# A nanobody against an M23 family metallopeptidase

Our target is an M23 family metallopeptidase from Desulfuromonadales: MRGQVVRNFCTTGDNPCKGVEIATAPGTAVLASSAGKVIYSGDGIRGYGNLLIIKHDKEFFSVYGFNEKNLVKSGAFVSKGQKIALSGTPPGGGKARLHFEIRHGKQSVDPALYLP

Our starting nanobody, numbered sequentially along its chain: DVQLVESGGGLVQAGGSLRVSCAASGRTSDIFRMGWFRQAPGKEREFVAAINLILGITYYADSVKGRFTISRDSAKNTVYLQMNSLKPEDTAVYYCAADSQISEEGVGLAGQYAYWGQGTQVTVSS

In silico complex, binder last:
């Protein structure tokens, strides 16, 4: 098992989860969930740390947060399974983990369906 | 290219509510941020609210925080501004704006936005 899910996706309740968080060893390879174009690689959004966003077909987006280091730049095209980052820790601290979201338009969808 | 059309403006009594909307059309695939600015006669255009269209993160000017809510319907490429507890000083032309920025940089700076609507008048009477 590459990492234990420590926060599951949910769409109900008072505190809806936007994605999953997966425990990792620090610096674990983060792989692209599908082929696409990197539309954001940076740290300019509070709460996400080093962040990658990849645009896929049909307005799907994948989001990879809490990275120690991003390995691809905005504008790059990536293949499914390509190493795109090294995992890190949340900006507020805590154990190493990957924050992973799948988005279709404005709504989060269950990312477990898209994990490699 | 990208066209933005505002609607929903009008006259409302102080303390009332109004919802304005902005529909985006054309080449919208690289539009990742939309927002609202307003301009009262004789004043500079000022930031009201913005939303990141991928992550859903919202930003508000201090003067409207807690009273205004920005939201999005991605199925229609439409952004809404719900304005509650309106005051006479909220009277202005409200402009929809859009650009391709994903980070928070420049969110309140009108010069950062590439596309603009024609505006919709909101008038709050006392």
């Amino acid at each position: 098992m590459r990492g234990q899910v420590v926060r599951n996706f949910c769409t109900t309740g008072d505190n809806p989860c936007k994605g999953v968080e997966i425990a990792t060893a620090p610096g674990t390879a983060v792989l692209a969930s599908s082929a696409g174009k990197v539309i954001y690689s940076g740290d300019g959004i509070r709460g996400y740390g080093n962040l990658l966003i990849i645009k896929h077909d049909k307005e799907f987006f994948s989001v990879y947060g809490f990275n120690e280091k991003n390995l691809v730049k905005s504008g790059a095209f990536v293949s499914k399974g390509q190493k795109i980052a090294l995992s890190g820790t949340p900006p507020g601290g805590g154990k190493a983990r990957l924050h992973f979201e799948i988005r279709h338009g404005k709504q989060s969808v269950d990312p477990a369906l898209y994990l490699p | 290219d990208v066209q933005l059309v505002e609607s929903g403006g009008g006259l409302v009594q102080a303390g009332g509510s109004l919802r304005v909307s902005c529909a985006a059309s054309g080449r919208t695939s690289d539009i990742f941020r939309m927002g609202w600015f307003r301009q009262a006669p004789g004043k500079e255009r000022e930031f009201v609210a913005a939303i990141n269209l991928i992550l859903g993160i919202t930003y508000y000017a201090d003067s409207v925080k807690g009273r205004f809510t920005i939201s999005r319907d991605s199925a229609k490429n439409t952004v809404y501004l719900q304005m509650n507890s309106l005051k006479p000083e909220d009277t202005a032309v409200y402009y929809c704006a859009a650009d391709s920025q994903i980070s928070e940089e420049g969110v309140g700076l009108a010069g950062q936005y590439a596309y603009w609507g024609q505006g919709t008048q909101v008038t709050v009477s006392s």

Every structure and every shift in binding here comes from computation, not measurement.

## CDR2, CDR3 and the target's strands

We begin with I54E+L55M+Y59M+S103E. The binder's I54 and L55 cover target residues I45, Y48, I53, F61 and V63, while its S103 rests on Y40 and G44. Binder Y59 has no steady partner. Predicted binding is far weaker, and no reliable pose emerges. Placing glutamate on a greasy surface is one plausible cause.

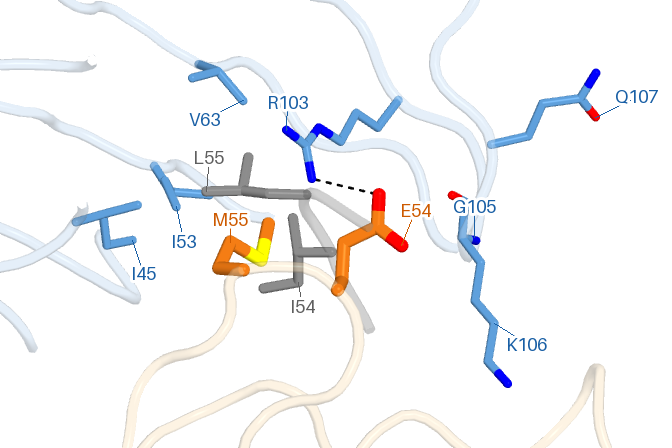
L55M and I54E near target I45, I53 and V63, with old side chains gray, new ones orange and target residues blue. Throughout, dashed lines are the polar contacts of just the one model drawn; only those that persist from model to model count as bonds in the text.

Next comes F32Y+L53I+I102L. Binder F32 and I102 share the target's I39, I102 also meets Y40, and L53 makes no lasting contact. Predicted affinity increases, so this becomes the parent sequence, the one we build on. Y32 adds target F61, the new isoleucine reaches K106, and L102 keeps both partners. Binder D30 gains a salt bridge to K55, although S103 loses its packing. Broader coverage may explain the gain, but we cannot credit one swap.

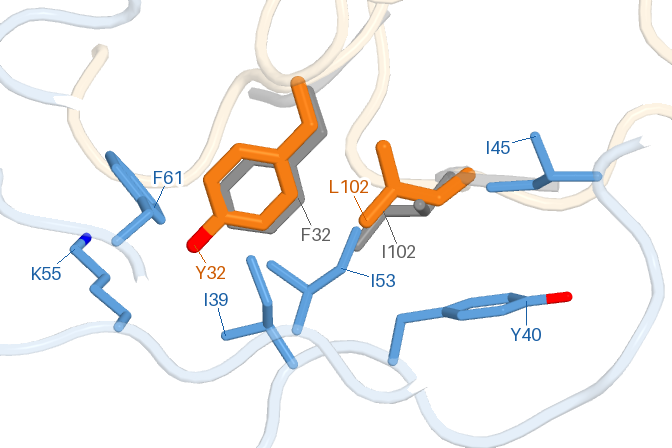
I102L and F32Y beside target I39, Y40 and F61.

Now consider S29G+Y32S+L102R+E104T. Besides changing two residues on target I39, it replaces S29, backbone-bonded to target K55, and E104, salt-bridged to target R46. The modelled interaction gets much weaker. The nanobody has no convincing placement, perhaps because serine and arginine cover a hydrophobic patch poorly.

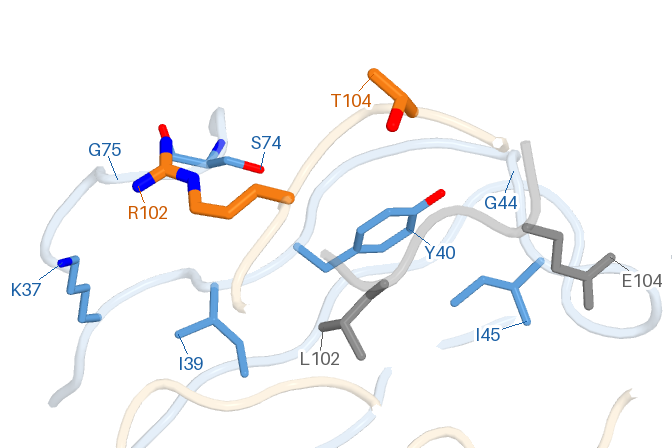
L102R and E104T overlaid on the parent's pose, near target I39, Y40 and G44.

What about D30G+Y32R+L102F? The outgoing residues supply the salt bridge to target K55 and the packing around I39. Predicted affinity decreases sharply, and the pose is uncertain. Removing an acid and adding a base near that lysine may be unfavorable.

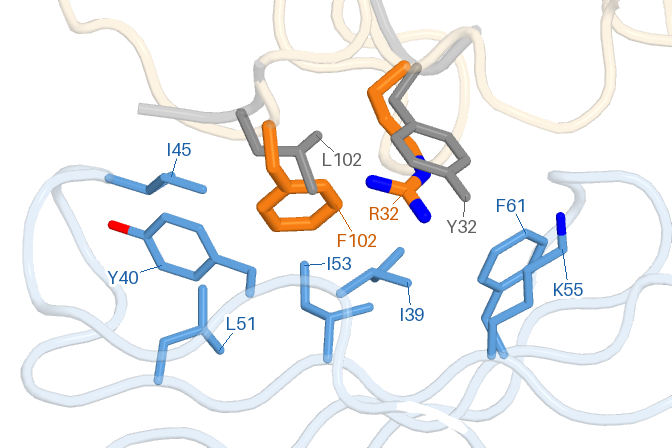
L102F and Y32R overlaid on the parent's pose, near target I39, Y40 and K55.

## The target loops around R46 and K106

In S29Q+I53L+E104D, the serine bonds to target K55, the isoleucine touches K106, and the glutamate holds the loop from G44 to R46. Predicted binding is stronger, and we carry all three swaps forward. Q29 and L53 preserve their predecessors' contacts. D104 gives up the salt bridge but keeps the bonds to the loop's backbone, while binder T58 and S103 gain hydrogen bonds to R46 and G44. The shorter acid may let that loop sit closer.

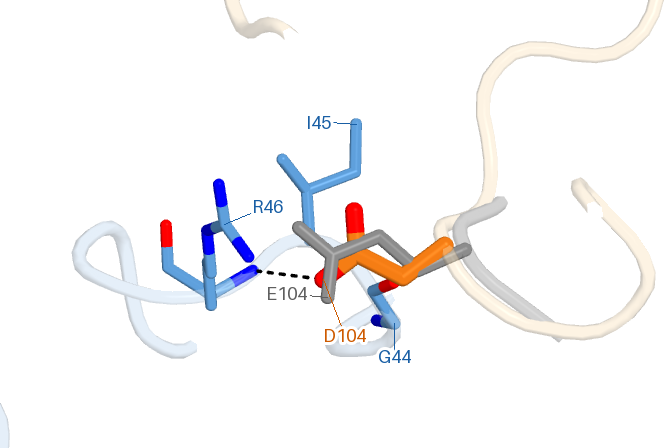
E104D beside target G44, I45 and R46.

The candidate L53I+I54T+T58S stays within CDR2. Here L53 touches target K106, I54 lies against target I53, F61 and K106, and T58 bonds to target R46. Predicted binding is much weaker, with no dependable pose. An earlier parent tolerates isoleucine at 53, so I suspect the polar threonine at 54, though T58S may contribute.

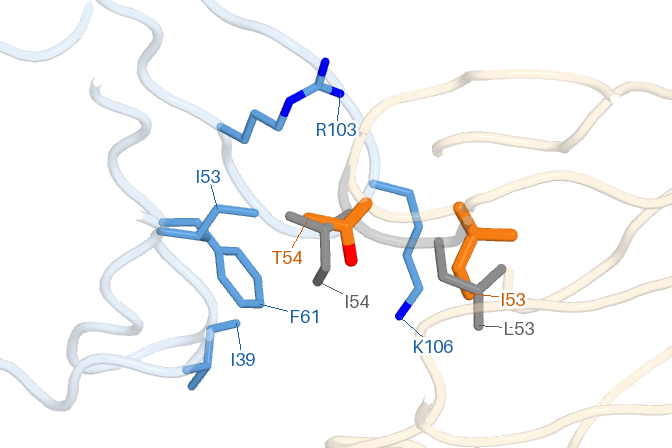
I54T and L53I near target I53, F61 and K106.

With L53F+L55F+L102P+S103E, we replace leucines lying on target K106, I45 and I39, respectively, and a serine bonded to target G44. There is a large decrease in predicted affinity. No clear pose remains, but crowding by the rings and a loop distorted by proline are both possible.

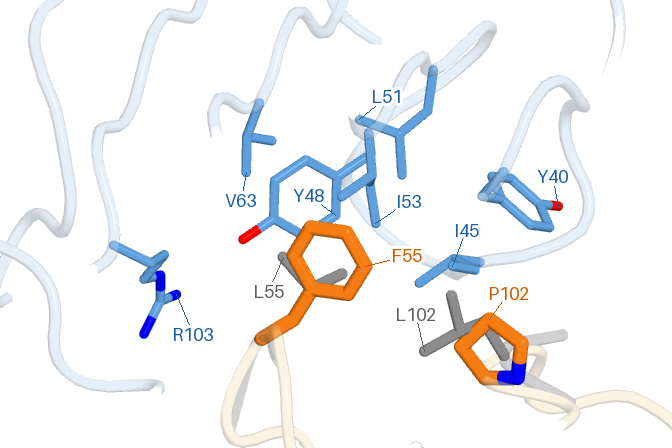
L55F and L102P overlaid on the parent's pose, near target Y40, I45 and Y48.

Take I31V+I54L+S103K. Binder I31 grazes target K106, I54 sits on the strands, and S103 bonds to target G44. Predicted affinity is essentially unchanged, so the parent sequence stays. V31 gains a backbone bond to K106, L54 leans on target R103, and K103 only skims the surface. Binder Q29 loses its bond to K55, so gains and losses may cancel.

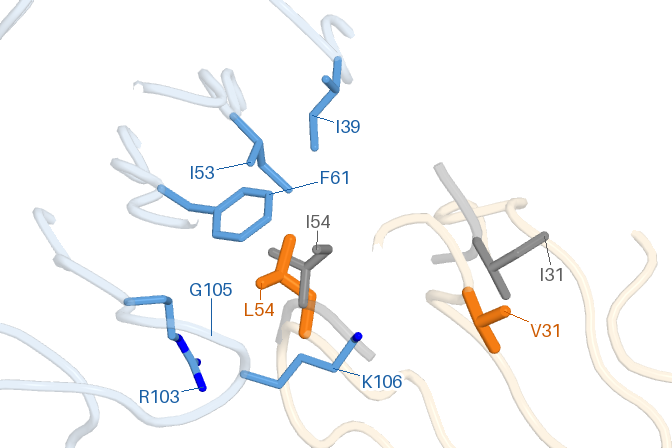
I54L and I31V near target F61, R103 and K106.

## CDR2 and the hydrophobic patch

We turn to L55T+I57D+Y59F. Binder L55 nestles among target I45, Y48, I53 and V63, while the other two brush R46. The modelled interaction becomes far weaker and lacks a settled pose. Threonine probably fills the leucine's space poorly, though the added charge could also matter.

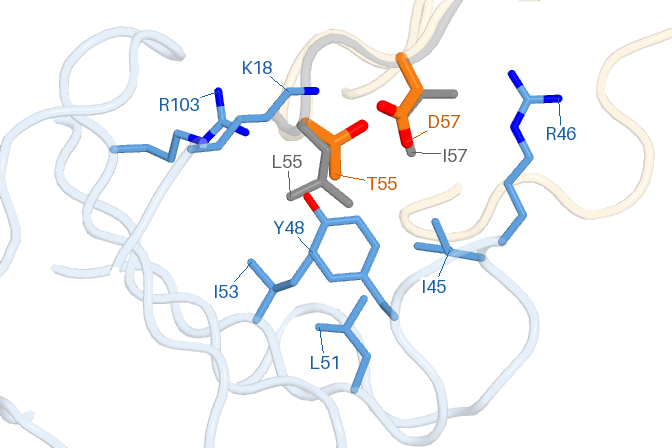
L55T and I57D overlaid on the parent's pose, near target I45, R46 and Y48.

D30E+L53G+I54Y alters the binder's partners for target K55, K106 and F61, respectively. Predicted affinity decreases steeply. We have no trustworthy contacts to read, but tyrosine may be too bulky here, and glycine may loosen CDR2.

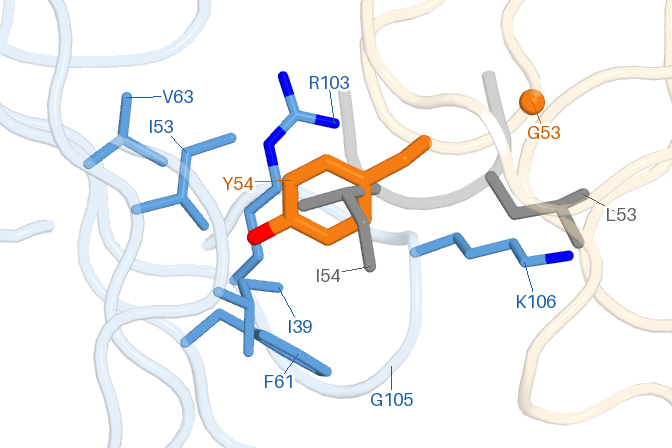
I54Y and L53G near target I53, F61 and K106.

Then we have Y32W+L53V+Y59W. The first tyrosine spans target I39 and F61, the leucine meets K106, and the second tyrosine just reaches R46. Predicted binding comes out far weaker, with the placement unresolved. Two tryptophans may be more than this surface accommodates.

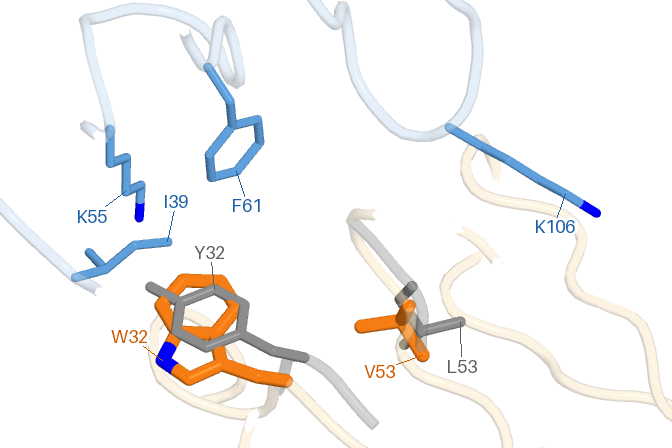
Y32W and L53V near target I39, F61 and K106.

## CDR1 and the neighboring binder loops

Q29L+I31V+I54L+S103K revisits three swaps near target K106, F61 and G44, and adds one at Q29, which has a backbone bond to target K55. The modelled interaction gets stronger, and all four enter the parent sequence. L29 settles against target E59 and F61, and binder T28, L29 and V31 all make backbone bonds to K106. Since the other three swaps together make little difference, Q29L accounts for the gain in this setting. Leucine probably extends the hydrophobic cover over F61.

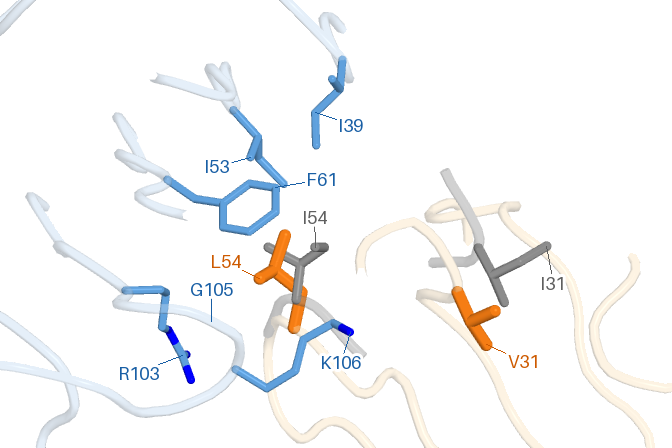
I54L and I31V beside target I53, F61 and K106.

Now try V31T+E105R+A110P. Binder V31 has that bond to K106, E105 lightly touches target G44, and A110 has no regular partner. Predicted binding is much weaker, and no firm pose emerges. These sparse contacts do not explain so large a loss.

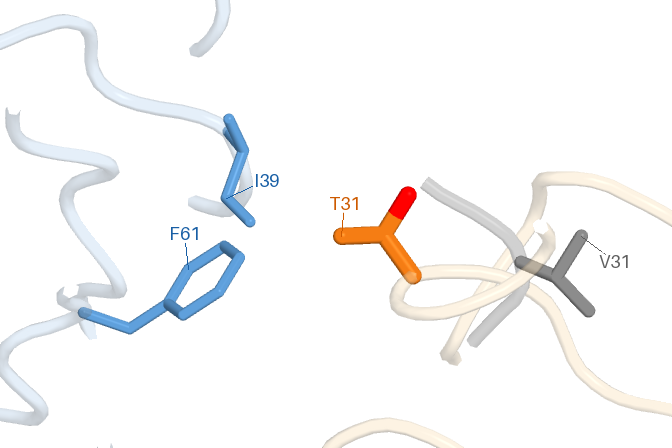
V31T near target I39 and F61.

In Y32F+L55P+Y59K, binder Y32 touches target I39, F61 and K106, L55 fills its hydrophobic site and bonds to target K18, and Y59 now rests on target R46. Predicted affinity decreases greatly, leaving the pose in doubt. Proline may bend CDR2, and lysine may repel the arginine.

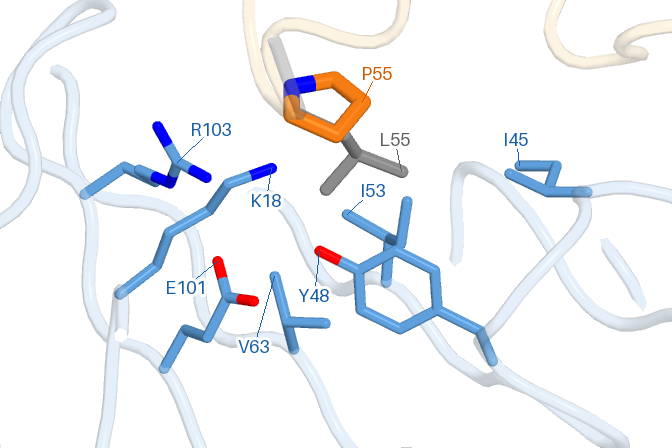
L55P overlaid on the parent's pose, near target K18, I45 and Y48.

Consider D30Y+L54I+G56N+L102F. The aspartate pairs with target K55, the glycine grazes K18, and both leucines touch target I53 and its neighbors. The modelled interaction gets far weaker. Y30 cannot form the salt bridge, I54 loses target I53, and binder T28 and L29 lose their bonds to K106. N56 makes only glancing contacts, while F102 keeps the leucine's partners. A loosened CDR1 seems a likely contributor.

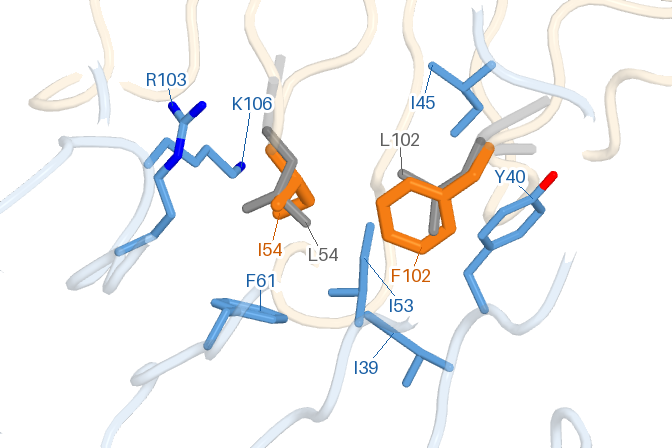
L54I and L102F near target I39, Y40, I53 and F61.

V31I+Y32F+K103S restores three starting residues. The valine bonds to target K106, the tyrosine covers I39, F61 and K106, and the lysine brushes Y40, G44 and I45. Predicted binding is weaker by a wide margin. I31 and S103 hold no steady contacts, F32 shifts to target I45, and binder D104 stops packing against R46. Each restored residue appears in an earlier parent, so their effects probably depend on the surrounding sequence.

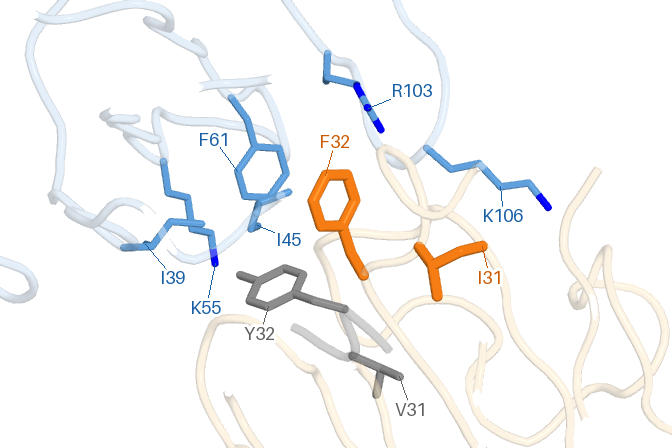
Y32F and V31I near target I39, I45, F61 and K106.

## The whole interface

Our best design carries S29L+I31V+F32Y+I54L+I102L+S103K+E104D. Its interface is confidently modelled, and its predicted binding is far stronger than at the start.

Here is its sequence: DVQLVESGGGLVQAGGSLRVSCAASGRTLDVYRMGWFRQAPGKEREFVAAINLLLGITYYADSVKGRFTISRDSAKNTVYLQMNSLKPEDTAVYYCAADSQLKDEGVGLAGQYAYWGQGTQVTVSS

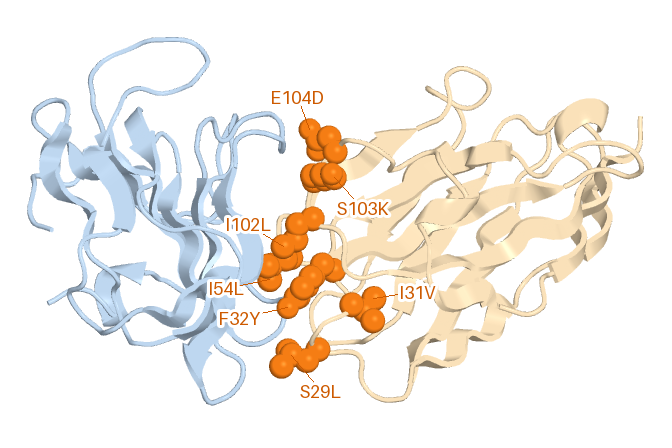
The final complex, with the target pale blue, the binder pale orange and side chains that differ from the start as orange spheres.

So what does this target want? The predictions favor leucines at binder positions 29, 54, 55 and 102, with tyrosine at 32, covering the hydrophobic surface around target I39, I45, I53 and F61. At the edges they favor two aspartates: D30 pairs with target K55, and D104 holds the backbone of the G44 to R46 loop. Backbone bonds tie CDR1 to target K106, while binder I57, T58 and Y59 meet target R46.

The predictions disfavor candidates that put charged, small polar or proline residues on the hydrophobic surface, replace its leucines with aromatic rings, or give up D30. Those swaps always come with others, so treat them as cautions about combinations rather than verdicts on single residues.